Client: How does a binder grip a helical surface crowded with charges? My target is large ribosomal subunit protein uL29, from an unclassified Candidatus Omnitrophota, and I have a nanobody.

Target, possibly a single domain: MKAHQLRMLSKEELRNRLRELKKEIMELNFQKKTAKVEKPHLFKEKRREVARILTILKEKENEKD

Starting nanobody: QVQLQESGGGLVQAGGSLRLSCAASERPVRDFTMGWFRQAPGREREFLAQIRPRSDRTYYAESVKDRTTISRDNAKNTVYLEMNNLNADDTGIYFCAALEIPGGNPGLALLYWGQGTQVTVSS

Modelled complex:
Amino acid sequence: MKAHQLRMLSKEELRNRLRELKKEIMELNFQKKTAKVEKPHLFKEKRREVARILTILKEKENEKD
Amino acid sequence: QVQLQESGGGLVQAGGSLRLSCAASERPVRDFTMGWFRQAPGREREFLAQIRPRSDRTYYAESVKDRTTISRDNAKNTVYLEMNNLNADDTGIYFCAALEIPGGNPGLALLYWGQGTQVTVSS
Repeated sequence: MKAHQLRMLSKEELRNRLRELKKEIMELNFQKKTAKVEKPHLFKEKRREVARILTILKEKENEKD
Repeated sequence: QVQLQESGGGLVQAGGSLRLSCAASERPVRDFTMGWFRQAPGREREFLAQIRPRSDRTYYAESVKDRTTISRDNAKNTVYLEMNNLNADDTGIYFCAALEIPGGNPGLALLYWGQGTQVTVSS
């Protein structure tokens, strides 16, 4: 997801997306080791999305719930 | 799909206020997270404000939160942006956006954009 979409999510939705991304990254690592499939652009894109989510969560840390 | 049309832009004097409207068609605005963004010349599109679906919960970018209000009128299927105390840095194209999250799954999120409305702040 791009920054524009992520900024429209709530803190809970961002945490859920972060959890999903961490699982996807682990699955790509497993495929790389066992099936010899290399998808470096997908790794890069997912890691960048994780970084964006963490930045946005920090900006929202003072948001009242 | 949802279709979004912004209006209410134009020339505003510094220190003045803007009031923008975003009329939606095909689907109710209450089903989306609705938001406003802007894009100044030569800059990236900047998030300003959002309002949650089926609630009055709002969130504002820190840089504008003290002078900005987003609101929704479900009967008119319209979302509004009010911003006070304008200055030259507020000049840009203002975009309405709608985000849907099918099944509550953020990985499936779809973002829709309006065409934008120009706001120009003169000193």

Consultant: Burying a charge costs it its water, so it needs a polar partner, while exposed nonpolar groups want cover. Here the nanobody's Thr33, Phe37, Gln50 and Leu99 surround target Met8, Arg52 pairs with target Glu13, and Tyr59 rests on target Lys60 and Glu63. Numbering is sequential along each chain, not by an antibody scheme. Every structure and outcome here is computed, with no measurement behind it. Each step modifies the best design so far, called the reference.

Client: How does T33R/Y59R look for binding?

Consultant: Unremarkable, with predicted binding about unchanged, so the reference stays. In CDR1, Arg33 keeps threonine's contact with target Met8, hydrogen-bonds to its backbone and pairs with Glu13. In CDR2, Arg59 trades tyrosine's packing for a salt bridge to target Glu63 and a bond to the Arg7 backbone, but sits near positive Lys60. That repulsion and losses elsewhere may cancel the gains.

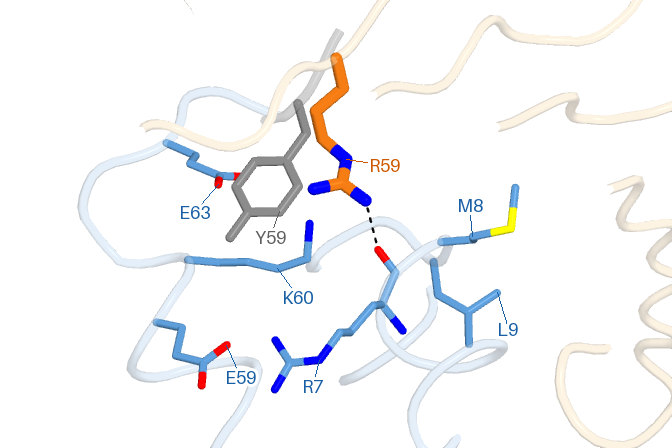
Y59R near target Arg7, Lys60 and Glu63, with the old side chain gray, the new one orange and target residues blue. The close-ups each come from a single predicted structure, whose polar contacts are dashed; the description keeps to bonds found in a majority of the models.

Client: Is Q50M/L111H an improvement or a regression?

Consultant: A predicted regression, so we drop it. Gln50 in CDR2 lies against target Met8, and Leu111 in CDR3 against His4 and Gln5. The variant has no reliable placement, so its contacts are unknown. Losing the amide or putting a polar ring in leucine's place could each be responsible.

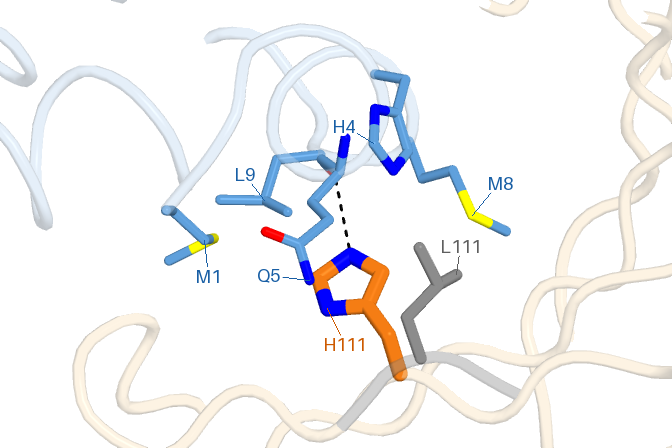
L111H with target His4, Gln5 and Met8.

Client: If we swap in L99G/G107T, does the binder hold on any differently?

Consultant: Yes, it is predicted to lose much of its hold, and no dependable pose emerges. Glycine removes the CDR3 side chain that covers target Met8, probably leaving a gap. Threonine may also constrain the loop at Gly107, which only grazes target Arg17 and Glu20. Neither change is kept.

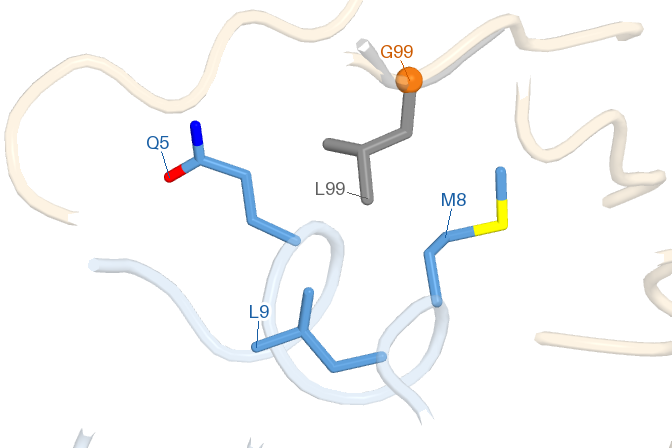
L99G laid onto the earlier design's pose, near target Gln5, Met8 and Leu9.

Client: How does P106V/L111F look?

Consultant: Very promising: predicted binding improves greatly, and this becomes the reference. In CDR3, Val106 keeps proline's contact with target Glu13 and adds Arg17. Phe111 leaves target His4, keeps Gln5 and reaches Met1 and Met8, whose flexible sulfur-containing chains suit an aromatic ring. The binder's Phe47 also meets Met8, and Gln50 bonds to that residue's backbone. Fuller packing is the likely reason, with credit shared by the pair.

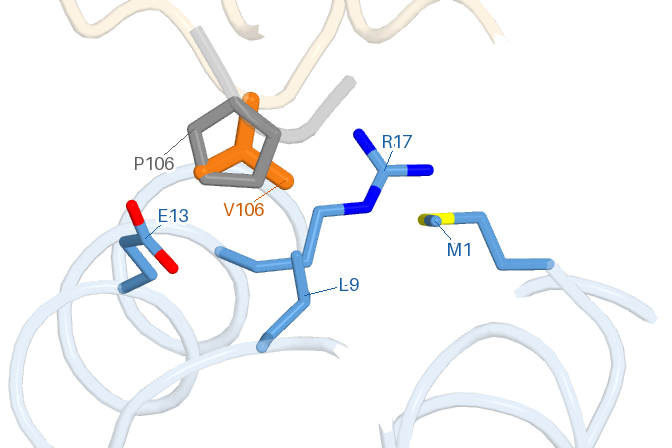
P106V beside target Leu9, Glu13 and Arg17.

Client: Is R52N/F111Y better or worse than that reference?

Consultant: Far worse in the predictions, with no trustworthy pose, so it is discarded. Arg52 in CDR2 touches target Ser10 and pairs with Glu13; short, neutral asparagine cannot form that salt bridge. Tyrosine adds a hydroxyl to the ring lying against target Met1, Gln5 and Met8, where it might lack a partner.

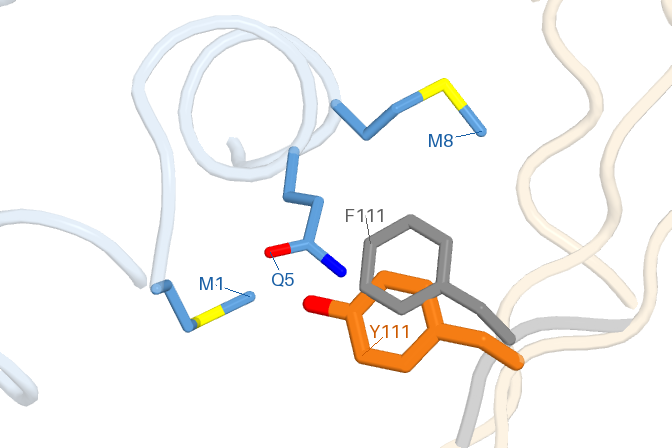
F111Y laid onto the earlier design's pose, near target Met1, Gln5 and Met8.

Client: Does Y59S/L99I alter the hold?

Consultant: Yes, the modelled hold weakens sharply, and we keep the reference. The variant's position is uncertain, but serine lacks the ring that rests on target Lys60 and Glu63. Isoleucine stays nonpolar yet branches nearer the backbone, and may fit target Met8 less well than leucine.

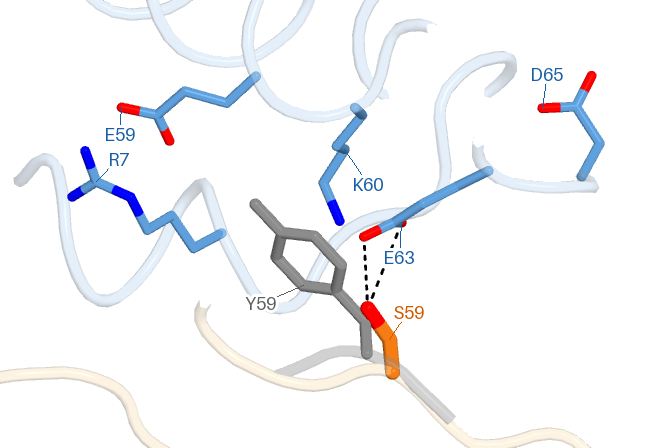
Y59S with target Arg7, Lys60 and Glu63.

Client: What is the outlook for N105I?

Consultant: Promising: predicted binding improves, giving a new reference. This CDR3 side chain only brushes target Glu20, before and after. Its neighbours Val106 and Gly107, however, gain backbone hydrogen bonds to Glu20. I infer that isoleucine favors a loop shape that presents backbone NH groups to the carboxylate.

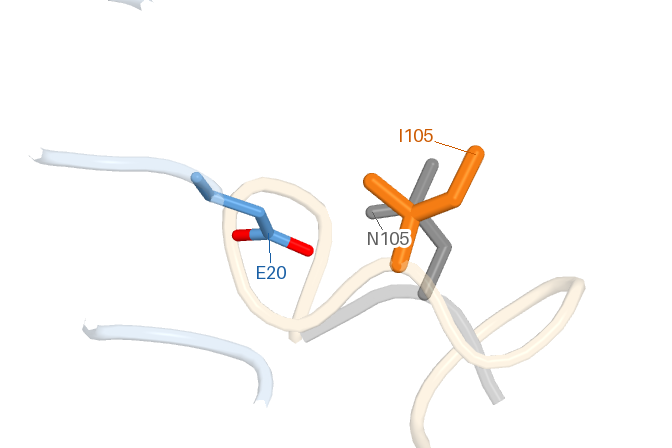
N105I near target Glu20.

Client: Is G35I/G107L an improvement or a regression?

Consultant: A large predicted regression, so neither change stays. Leu107 preserves glycine's backbone bond to target Glu20. In CDR1, Ile35 presses on target Met8, which glycine scarcely reaches, but the binder's Thr33 and Phe47 lose Met8, and Arg45 loses target His4. This suggests crowding around the methionine, though the pair leaves the cause open.

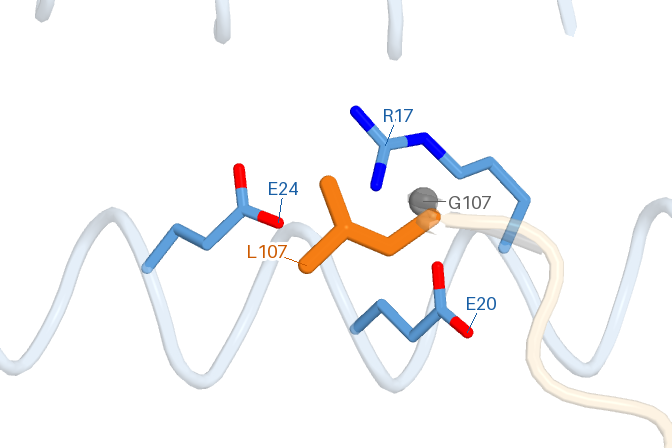
G107L beside target Arg17, Glu20 and Glu24.

Client: If we swap in R52K, does the grip differ?

Consultant: Yes, the predicted grip is far weaker, with no convincing pose, so Arg52 stays. Lysine keeps the charge, so charge alone seems insufficient. Pairing with target Glu13 probably needs arginine's reach and its flat guanidinium group, which can donate several hydrogen bonds. Asparagine lacks those too.

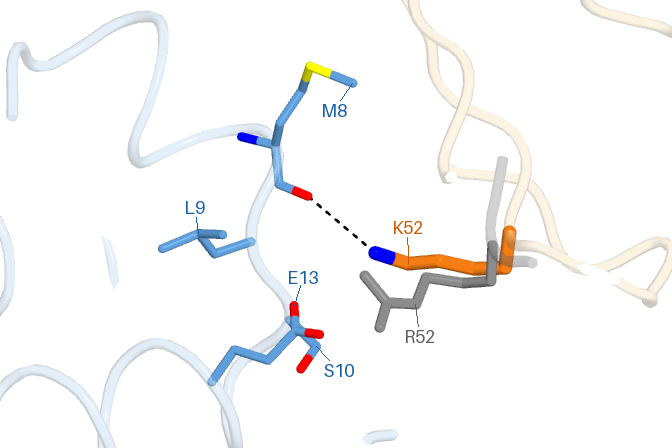
R52K with target Ser10 and Glu13.

Client: How does Q50N/F111P look?

Consultant: Very poor; predicted binding deteriorates badly, and we set it aside. Without a credible pose I can only reason from the reference. Asparagine may be too short for glutamine's bond to the target Met8 backbone, while proline removes the aromatic cover over target Gln5 and Met8 and restricts the loop.

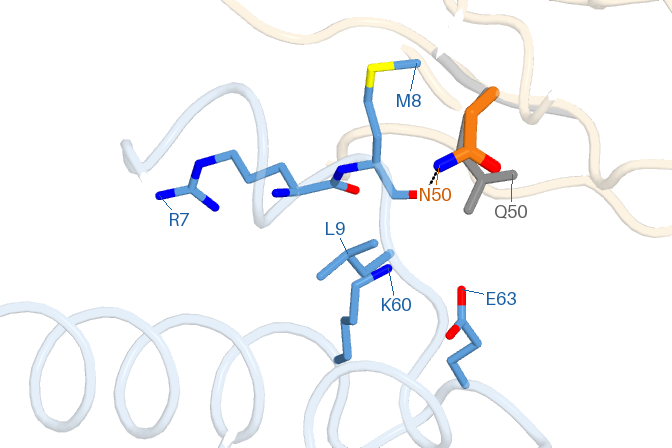
Q50N near target Arg7, Met8 and Leu9.

Client: Is Q50K/A98V a gain or a loss?

Consultant: Neither; it is predicted to perform on par, and the reference stands. Lys50 still lies against target Met8 but bonds to the backbones of Arg7 and Leu9 instead, close to the like charge of Lys60. A long hydrogen-bond donor seems acceptable here. Position 98 in CDR3 makes no lasting target contact as alanine or valine.

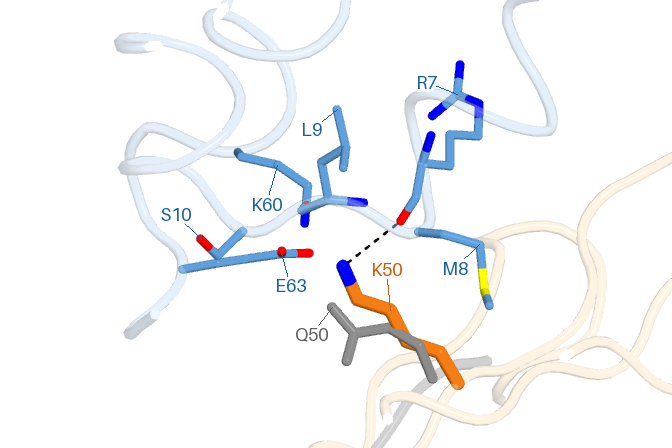
Q50K among target Arg7, Met8, Leu9 and Lys60.

Client: Does the binder hold on differently with Y59D/L99V?

Consultant: Yes, it loses hold in the predictions, so we pass. Asp59 swaps tyrosine's packing for a salt bridge to target Lys60, but the binder's Glu62 ends up near target Glu63, like charge against like. The smaller Val99 hardly reaches target Met8, and Gln50 loses its bond to that backbone. An exposed ion pair apparently cannot repay these losses.

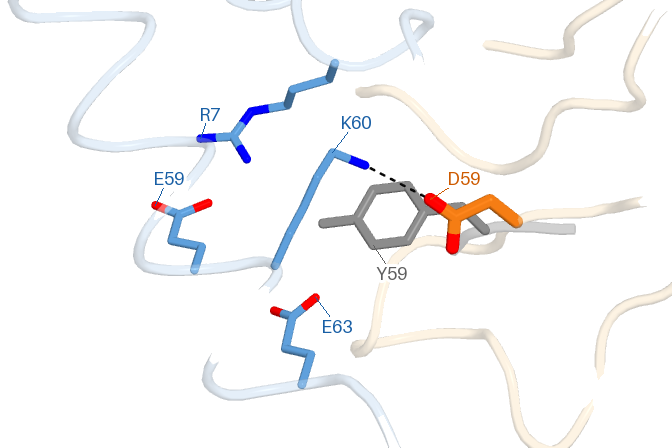
Y59D near target Lys60 and Glu63.

Client: How does G107I look for binding?

Consultant: Unremarkable; predicted binding stays about level, and we retain glycine. Isoleucine keeps the backbone bond to target Glu20 and adds side-chain contact with it. Other contacts shift, with the binder's Trp113 leaving target His4. Bulk is evidently tolerated here, which points tentatively toward G35I as the trouble in G35I/G107L.

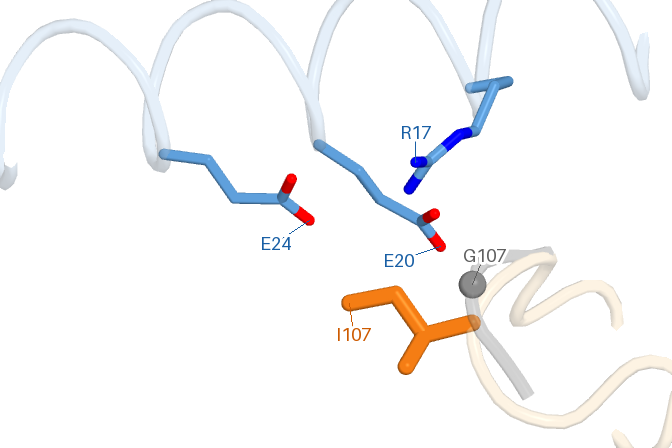
G107I beside target Arg17, Glu20 and Glu24.

Client: Is R57G/A97Y an improvement or a regression?

Consultant: A predicted regression, and it is not adopted. In CDR2, glycine gives up arginine's faint contact with target Lys64. In CDR3, Tyr97 packs against target Met8, which alanine only skims, while the binder's Thr33 and Phe47 lose Met8 and Phe37 loses target His4. As with Ile35, added bulk may displace existing partners.

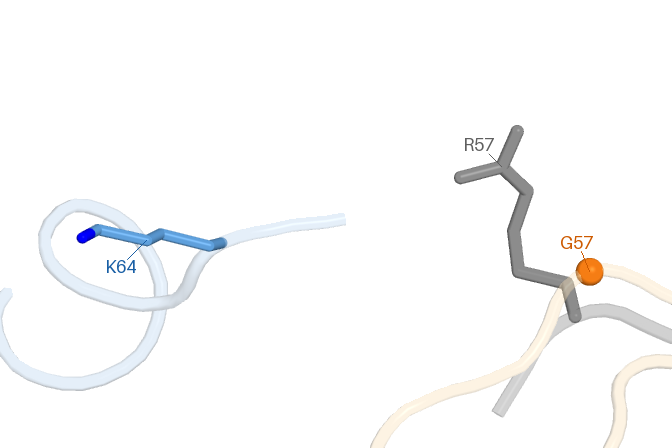
R57G near target Lys64.

Client: If we swap in V106P/F111L, does the hold change?

Consultant: Yes, it is predicted to fall steeply, so valine and phenylalanine stay. This restores the starting residues while keeping Ile105. Proline still touches target Glu13 and Arg17 but, having no backbone NH, loses valine's bond to Glu20. Leucine contacts target His4, Gln5 and Met8, yet the binder's Phe47 contact and Gln50 bond with Met8 disappear. This supports the earlier gain without separating the two changes.

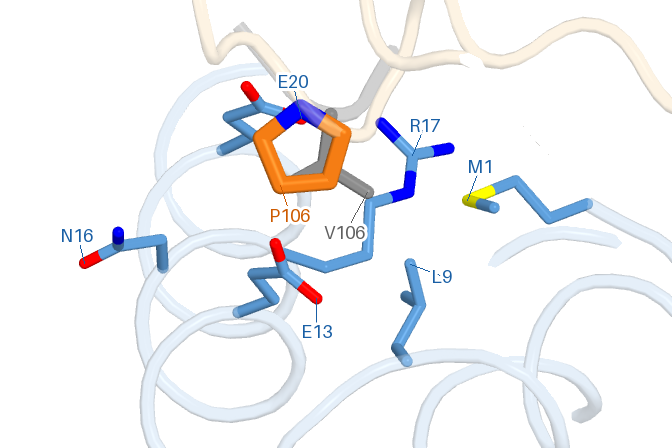
V106P with target Glu13, Arg17 and Glu20.

Client: How does G104R/G107A look?

Consultant: Promising: predicted binding improves, and it becomes the reference. Ala107 keeps the backbone bond to target Glu20. In CDR3, Gly104 only grazes Glu20, and Arg104 is just as loosely associated with target Glu12, Asn16 and Glu20. The contacts don't explain the gain; attraction to an acidic patch or a less floppy loop could contribute.

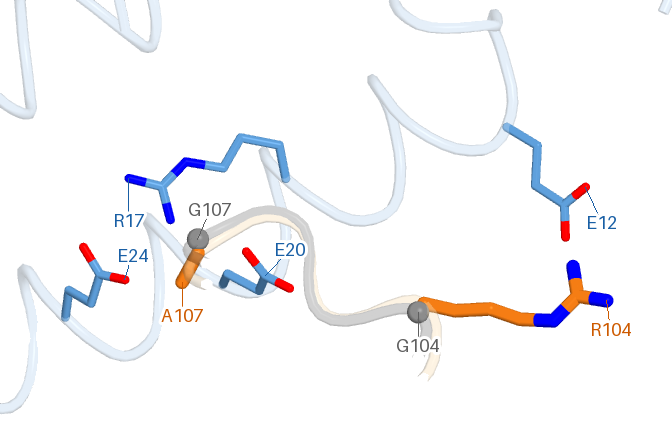
G104R/G107A near target Glu12, Arg17, Glu20 and Glu24.

Client: Which design is best overall?

Consultant: That last one, carrying G104R/N105I/P106V/G107A/L111F. It is predicted to bind far better than the start, with a confidently modelled interface.

Final nanobody: QVQLQESGGGLVQAGGSLRLSCAASERPVRDFTMGWFRQAPGREREFLAQIRPRSDRTYYAESVKDRTTISRDNAKNTVYLEMNNLNADDTGIYFCAALEIPGRIVALALFYWGQGTQVTVSS

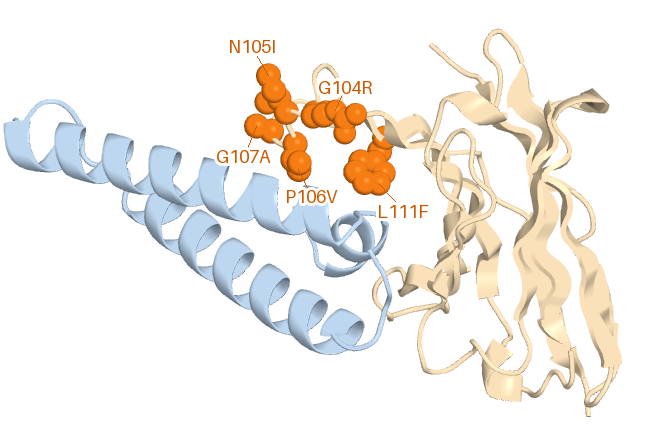
The whole final complex, target pale blue and binder pale orange, with side chains that differ from the start as orange spheres.

Client: So what does this target want from a binder?

Consultant: The predictions favor a snug, mostly nonpolar enclosure for target Met8, built from the binder's Thr33, Phe37, Phe47, Gln50, Leu99 and Phe111, with framework residues also covering target His4. They favor leucine at 99, phenylalanine at 111 and a long hydrogen-bond donor at 50, though that evidence comes from paired changes.

Target Glu13 calls specifically for arginine at binder position 52, and Glu20 for backbone NH groups at 106 and 107, apparently helped by Ile105. Valine suits 106, and Arg104 with Ala107 is favored as a pair. Against target Lys60 and Glu63, a large side chain at binder position 59, tyrosine or arginine, appears in the designs that hold up.

The predictions argue against replacing Arg52, even with lysine. Less firmly, they discourage bulk at 35 or 97, smaller side chains at 59 or 99, proline at 106, and new salt bridges bought at the cost of existing packing.